# Substitutions in a nanobody against an HMA domain-containing protein

The target is an HMA domain-containing protein from Mesangiospermae.

Target sequence: MSGRLCCMVLRLNIDCYGCFRKLRRTLLNMKEIETHLIEKQQCKVSVCGRLRPSDVAIKIRKKMNRRVEILEINEVEDEQTEQNQITSQ

Starting nanobody, numbered sequentially along the chain: DVQLVESGGGLVQPGGSLRLSCAASGFLESILTMSWFRQAPGKEREFIGAILIIINRAYYADSEKGRFTISRDNSKNTLYLQMNSLRPEDTAVYYCAASSSFGYRDPSKVQYWGQGTLVTVSS

Folding the sequences together gives this model.
């Protein structure tokens, strides 16, 4: 199903500022990643987008030259994503 | 360390509306989801809906589509649940939840629970 949003959590070593910057650049260059959150102290990165989890993990492993562990994958229902309810204005 | 405080519960007649609030405070940097659950007497805790923080989108249990609306005020770290067309079977304790997991439908993945706020729908 095209357009299905997928969110995933990855763990990899990002214990230095250079590694953090490289990871951020890598994520921003991946069109399939619509948004991300990097938690340096926990060595975790969360990504969401119209993505295939294994492909994303492989790309990050290649670019970062280090082990990448997938901690979690969650596929989000497409119909519910059209009901963006951030409207408490 | 995250604290969640619900408010807005009370007694309401069938067909009525109610808005619940959940004020979040503490260390929120790792929170990926904020959710509403409810627990009716003698039943298990039931998922109502969630907001996935990093994409800022709400998702609902199929049974609750159309009557309930979840929203969030980022400036106040407050999650809301607007409930319309209430029925006696909506009577329950309503819980705010927060997690560092995208498994927002599963209560076993919840890291932080509020104390709950009672909603009673009766004629």
């Amino acid at each position: 199903m095209s357009g299905r949003l997928c969110c995933m959590v990855l763990r990899l070593n990002i214990d230095c500022y250079g590694c953090f910057r490289k990871l951020r650049r890598t994520l921003l260059n991946m069109k399939e990643i619509e948004t991300h959150l990097i938690e340096k102290q926990q060595c975790k990165v969360s990504v969401c987008g119209r993505l295939r989890p294994s492909d994303v993990a492989i790309k990050i492993r290649k670019k970062m030259n280090r082990r990448v562990e997938i901690l979690e994958i969650n596929e989000v229902e497409d119909e519910q994503t059209e009901q963006n309810q951030i409207t408490s204005q | 360390d995250v604290q969640l405080v619900e408010s807005g519960g009370g007694l309401v007649q069938p067909g009525g509306s109610l808005r619940l609030s959940c004020a979040a405070s503490g260390f929120l940097e790792s929170i990926l989801t904020m959710s509403w659950f409810r627990q009716a007497p003698g039943k298990e805790r039931e998922f109502i809906g969630a907001i996935l923080i990093i994409i800022n989108r709400a998702y609902y249990a199929d049974s609750e589509k159309g009557r309930f609306t979840i929203s969030r005020d980022n400036s106040k770290n407050t999650l809301y649940l607007q409930m319309n067309s209430l029925r006696p079977e909506d009577t329950a304790v309503y819980y705010c939840a927060a997690s560092s997991s995208f498994g927002y439908r599963d209560p076993s993945k919840v890291q932080y629970w509020g104390q709950g706020t009672l909603v009673t729908v009766s004629s």

All structures and all effects on binding are computed rather than measured.

## 1. I54N/N56D/Y104F

I54N/N56D/Y104F is predicted to give a far worse binder than the starting baseline. Ile54 in CDR2 originally rests against target strand residues Thr35, Leu37, Ser46 and Cys48, while binder Asn56 and Tyr104 make little or no contact. The candidate has no reliable pose. A polar amide may suit the Ile54 site poorly, but that substitution is not isolated.

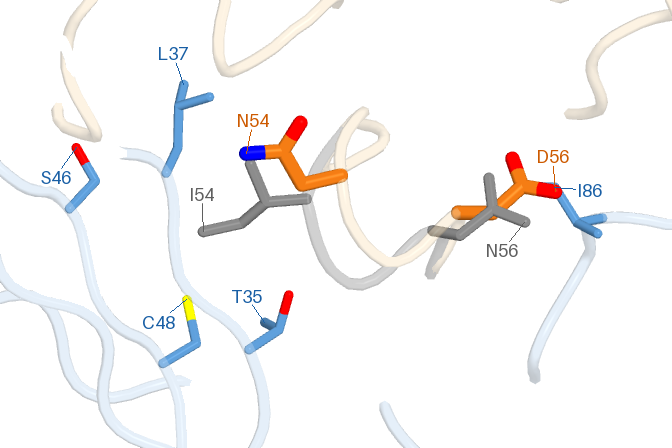
I54N/N56D on the baseline pose near target Thr35, Leu37, Ser46, Cys48 and Ile86, with old side chains gray, new ones orange and target residues blue. The close-ups each come from a single predicted structure, whose polar contacts are dashed; the text follows the consensus of the predictions, so the two can differ.

## 2. E29T/R57S/F102S

As a result of E29T/R57S/F102S, predicted affinity falls sharply, and no convincing complex forms. In the baseline, CDR3 Phe102 lies against target Cys7, Met8, Val9, Ser46, Cys48 and Asn74, with backbone hydrogen bonds to Glu72 and Asn74. Serine cannot cover this surface, which plausibly outweighs any benefit of removing binder Arg57 from beside the like-charged target Arg50.

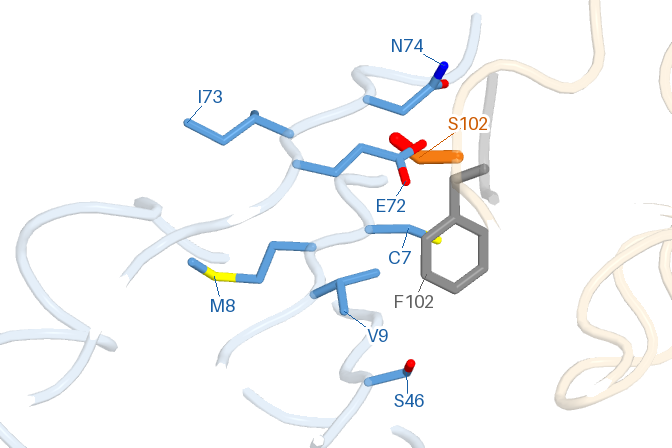
F102S on the baseline pose, with target Cys7, Met8, Val9, Ser46, Glu72 and Asn74.

## 3. L32G/R57A/Y104D

In short, the prediction for L32G/R57A/Y104D is much worse. Glycine removes the CDR1 side chain that meets target Ser46, and aspartate puts a charge where binder Tyr104 grazes target Asn74 and Val76. The nanobody cannot be placed reliably, and neither effect can be separated from the loss of its Arg57.

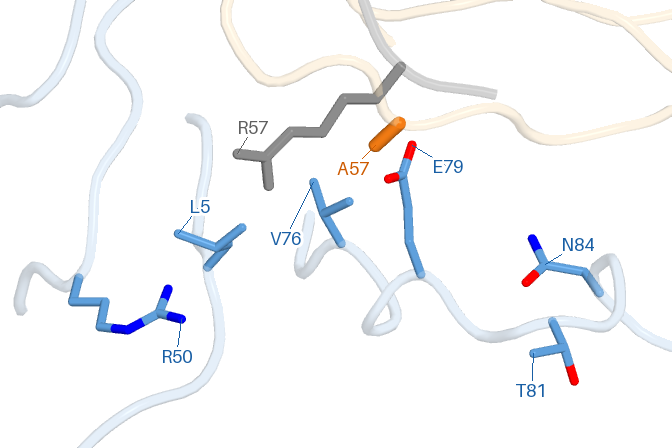
R57A, with target Leu5, Arg50, Val76 and Asn84.

## 4. I54V/F102E/Y104N

With I54V/F102E/Y104N included, the binder is expected to fall far below the baseline. Valine shortens the CDR2 side chain facing target Leu37 and Cys48, while glutamate replaces the ring on the largely nonpolar patch around target Val9. Burying that charge is probably costly, although no dependable pose is available to confirm this.

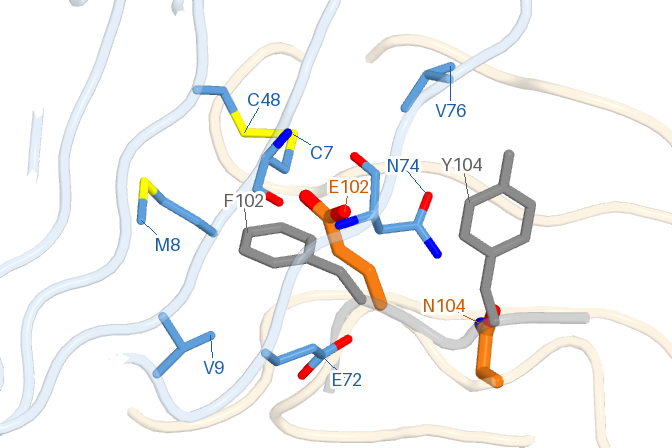
F102E/Y104N on the baseline pose, with target Cys7, Met8, Val9, Cys48, Asn74 and Val76.

## 5. I54L

I54L is predicted to give a better binder and becomes the baseline. The pose shifts: Leu54 keeps the packing against target Ser46 and Cys48, and trades close contact with Thr35 and Leu37 for a backbone hydrogen bond to Thr35. Leucine matches isoleucine in size and nonpolar character but branches farther from the backbone, which may let CDR2 settle better against the strands.

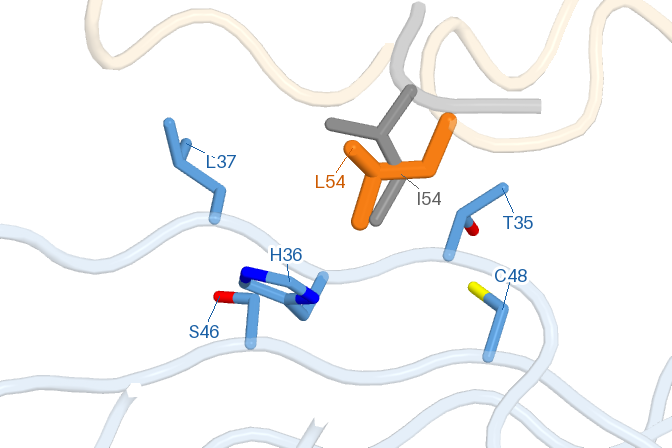
I54L, with target Thr35, His36, Leu37, Ser46 and Cys48.

## 6. L54V/S101R/G103K

L54V/S101R/G103K causes a large drop in computed affinity, leaving the binding mode unresolved. In the baseline, CDR3 hydrogen-bonds to target Glu72 through Ser101 and the backbone of Gly103. Arginine and lysine complement that glutamate's charge, but their bulk may disrupt the close approach. Valine may also weaken the packing made by binder Leu54.

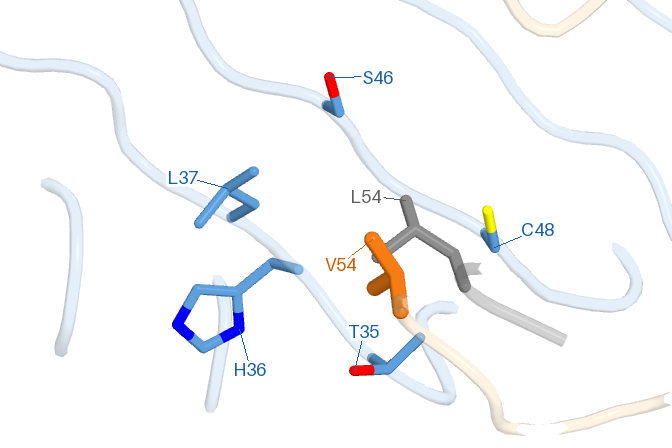
L54V, with target Thr35, Leu37, Ser46 and Cys48.

## 7. I55Y/F102T/R105G

The modelled verdict on I55Y/F102T/R105G is far worse. Binder Ile55 normally sits against target Leu5 and Cys48, where tyrosine may be too large, and threonine offers little of the broad surface of binder Phe102. Binder Arg105 has no stable contact to lose. No credible pose emerges to distinguish these effects.

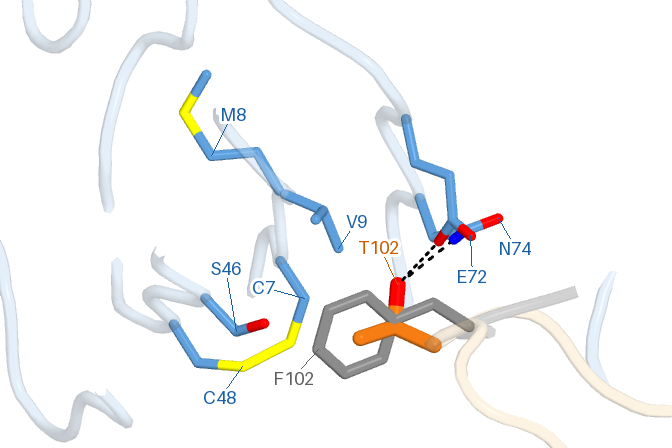
F102T, with target Cys7, Met8, Val9, Cys48, Glu72 and Asn74.

## 8. S30Q/L52Y/I55T

As long as it carries S30Q/L52Y/I55T, the binder is predicted to trail the baseline badly. Its Ser30 only skims target Leu37 and Glu39, as its Leu52 does target Cys7 and Val76. Enlarging both may crowd the interface, while threonine reduces the nonpolar surface facing target Leu5 and Cys48. The candidate's placement is uncertain.

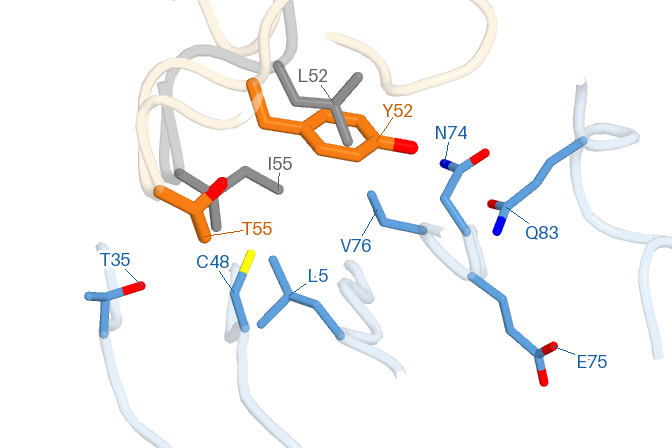
I55T/L52Y, with target Leu5, Thr35, Cys48, Asn74 and Val76.

## 9. L54R

L54R is predicted to give a much poorer binder. This substitution alone leaves no reliable pose, whereas Leu54 engages target Thr35, Ser46 and Cys48. These uncharged residues probably offer too little compensation for burying a long, positive side chain.

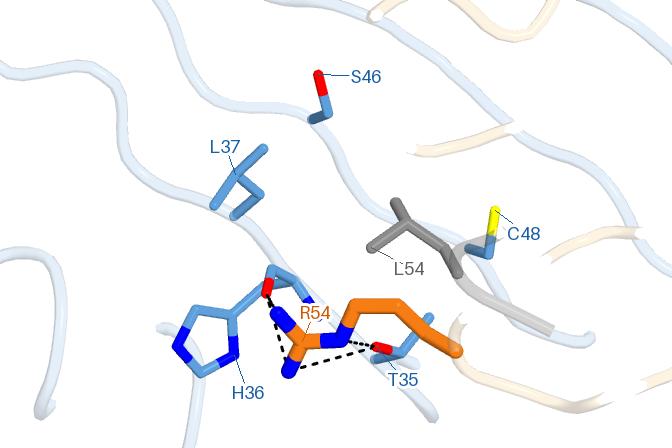
L54R, with target Thr35, Leu37, Ser46 and Cys48.

## 10. I51V/N56H/G103L

As a result of I51V/N56H/G103L, predicted affinity rises greatly, and all three substitutions join I54L in the baseline. CDR2 positions 51 and 56, previously without stable contacts, now both meet Ile86 near the target's C-terminus. In CDR3, Leu103 exchanges glycine's backbone hydrogen bond to target Glu72 for packing against Glu72 and Asn74. Binder Ile55 also reaches target Cys7, while binder Phe102 loses its packing with Glu72. Broader packing plausibly explains the gain, but no single substitution can be credited.

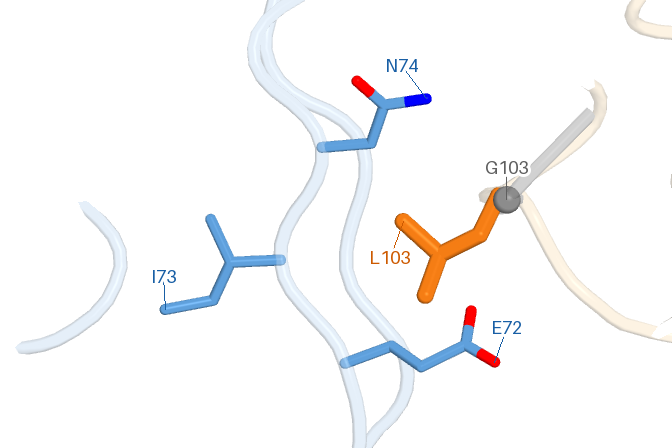
G103L, with target Glu72, Ile73 and Asn74.

## 11. L32Y/R57N/Y59F

Put briefly, L32Y/R57N/Y59F is computed to be far worse. Binder Leu32, Arg57 and Tyr59 contact target Ser46, Leu5 and Val76, respectively, in the baseline, but the candidate finds no settled position. Added bulk at position 32 or lost packing at position 57 could contribute.

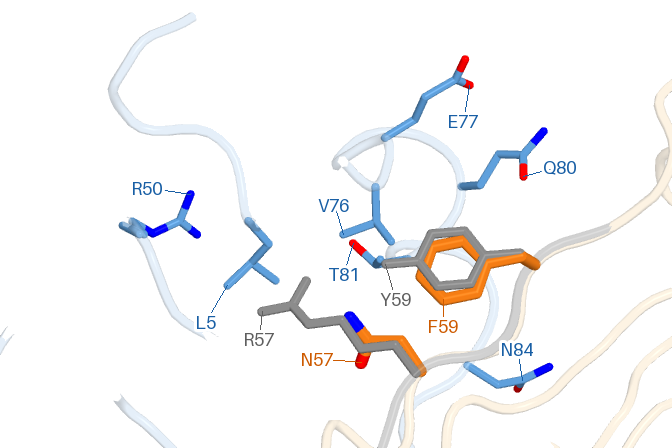
Y59F/R57N on the baseline pose, with target Leu5, Arg50, Val76 and Gln80.

## 12. L32H/Y59L/R105N

With L32H/Y59L/R105N present, the binder is expected to underperform the baseline by a wide margin. Its His32 hydrogen-bonds to target Ser46, Leu59 retains contact with target Val76, and position 105 stays unengaged. Binder Leu52 gains packing against target Val76, and Leu54 switches from target Leu37 to Thr35. However, binder Val51 and His56 both lose target Ile86, which may outweigh the new contacts.

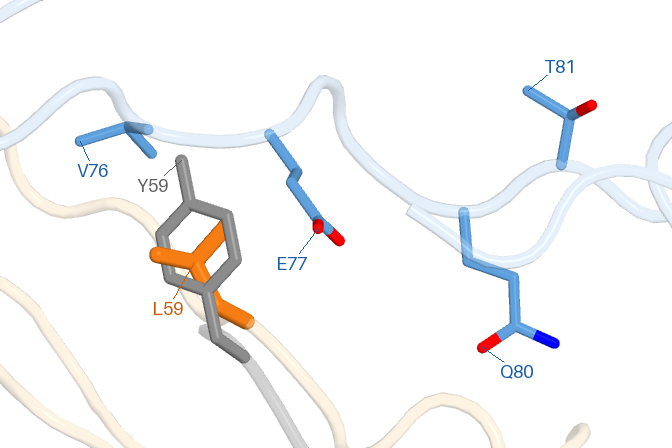
Y59L, with target Val76, Glu77, Gln80 and Thr81.

## 13. E29Q

E29Q is predicted to be a roughly neutral change and is not carried forward. Either side chain at this CDR1 position only brushes target Leu37, suggesting that the negative charge matters little. Binder Val51 loses its packing with target Ile86 at no evident cost.

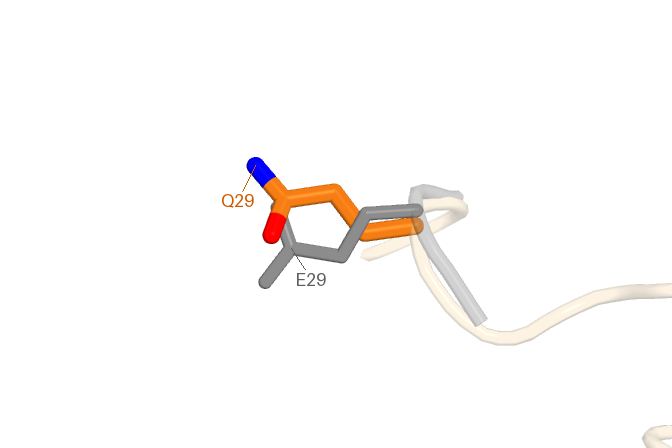
E29Q, with no target residue close enough to be drawn.

## 14. E29K/R57V/R105S

E29K/R57V/R105S lowers predicted affinity steeply. Binder positions 29 and 105 still make little or no contact. Val57 removes the like-charge pairing with target Arg50, but gives up target Leu5 and only grazes Asn84 and Gln85. Binder His56 and Leu103 also lose their packing with target Ile86 and Glu72, respectively. These losses may exceed any electrostatic relief.

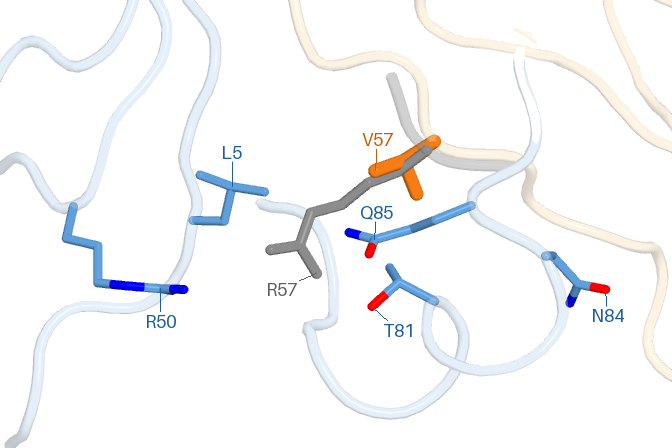
R57V, with target Leu5, Arg50, Asn84 and Gln85.

## 15. S101I

The prediction for S101I is, simply, much worse. Isoleucine lacks the hydroxyl with which binder Ser101 can hydrogen-bond to target Glu72, and no trustworthy pose remains. The result suggests that a small polar residue suits the space beside this carboxylate.

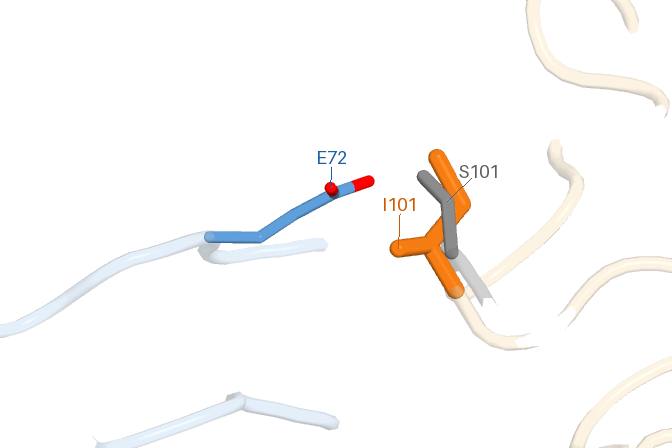
S101I, with target Glu72.

## 16. L32W

As long as L32W is included, the binder is predicted to lag far behind the baseline. Leu32 fits against target Ser46, whereas the tryptophan candidate has no well-defined binding mode. The large, rigid ring probably does not fit the space that leucine occupies.

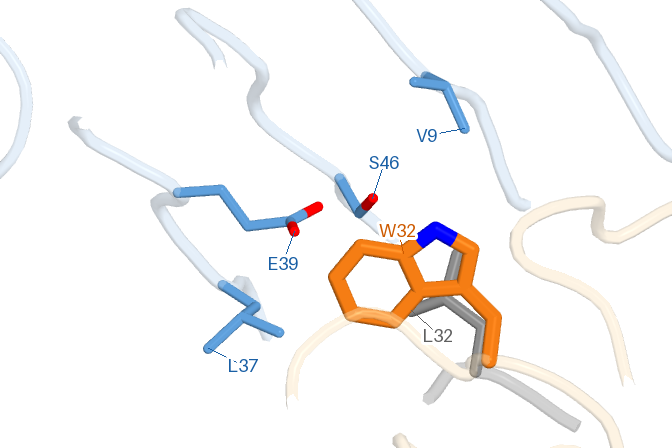
L32W, with target Val9, Leu37, Glu39 and Ser46.

## 17. L54T/Y59L/L103N

L54T/Y59L/L103N is predicted to give a far weaker binder. Thr54 makes a backbone hydrogen bond to target Thr35 but loses the packing against Leu37, Ser46 and Cys48, and Asn103 scarcely reaches target Glu72 and Asn74. Binder Ile55 loses target Cys7, and binder Asp62 approaches the like-charged target Glu79. New contacts from binder Leu59 to target Gln80 and from binder Leu52 to target Val76 apparently cannot compensate.

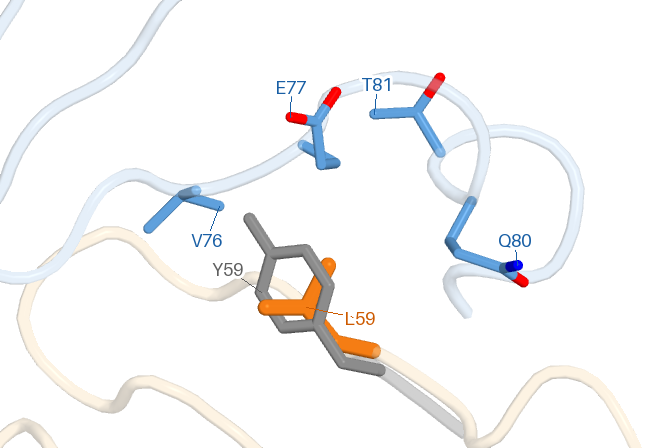
Y59L, with target Val76, Glu77, Gln80 and Thr81.

## The resulting design and the target's preferences

The best design carries I51V/I54L/N56H/G103L. It is predicted to bind far better than the starting nanobody, with moderate confidence in the modelled interface.

Final sequence: DVQLVESGGGLVQPGGSLRLSCAASGFLESILTMSWFRQAPGKEREFIGAVLILIHRAYYADSEKGRFTISRDNSKNTLYLQMNSLRPEDTAVYYCAASSSFLYRDPSKVQYWGQGTLVTVSS

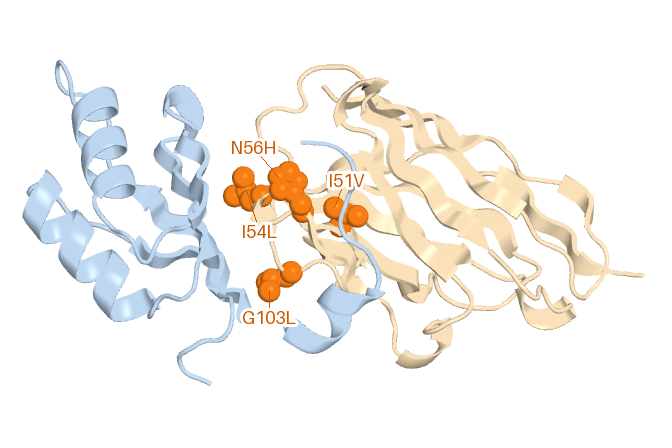
The final complex, with the target pale blue, the binder pale orange and side chains that differ from the start as orange spheres.

The predictions favor medium-sized nonpolar side chains on the target surface around Ser46 and Cys48, supplied by binder Leu32, Leu54 and Ile55. Single substitutions support leucine over isoleucine or arginine at position 54, and over tryptophan at position 32.

In CDR3, they favor a small hydrogen-bonding residue at position 101 facing target Glu72, phenylalanine at 102 over target Cys7, Met8 and Val9, and leucine at 103 against target Glu72 and Asn74. Evidence for the last two comes only from combined substitutions.

The favored design also engages the target's loops: binder Val51, His56 and framework Arg72 meet target Ile86, binder Tyr59 rests on target Val76, and framework Tyr60 hydrogen-bonds to target Asn84. Binder Arg57 is retained despite nearby target Arg50, since every candidate replacing it fares far worse, though always with other substitutions present.

The predictions argue against a large ring at binder position 32, a charged or polar side chain at 54, a bulky residue at 101, and loss of the aromatic ring at 102.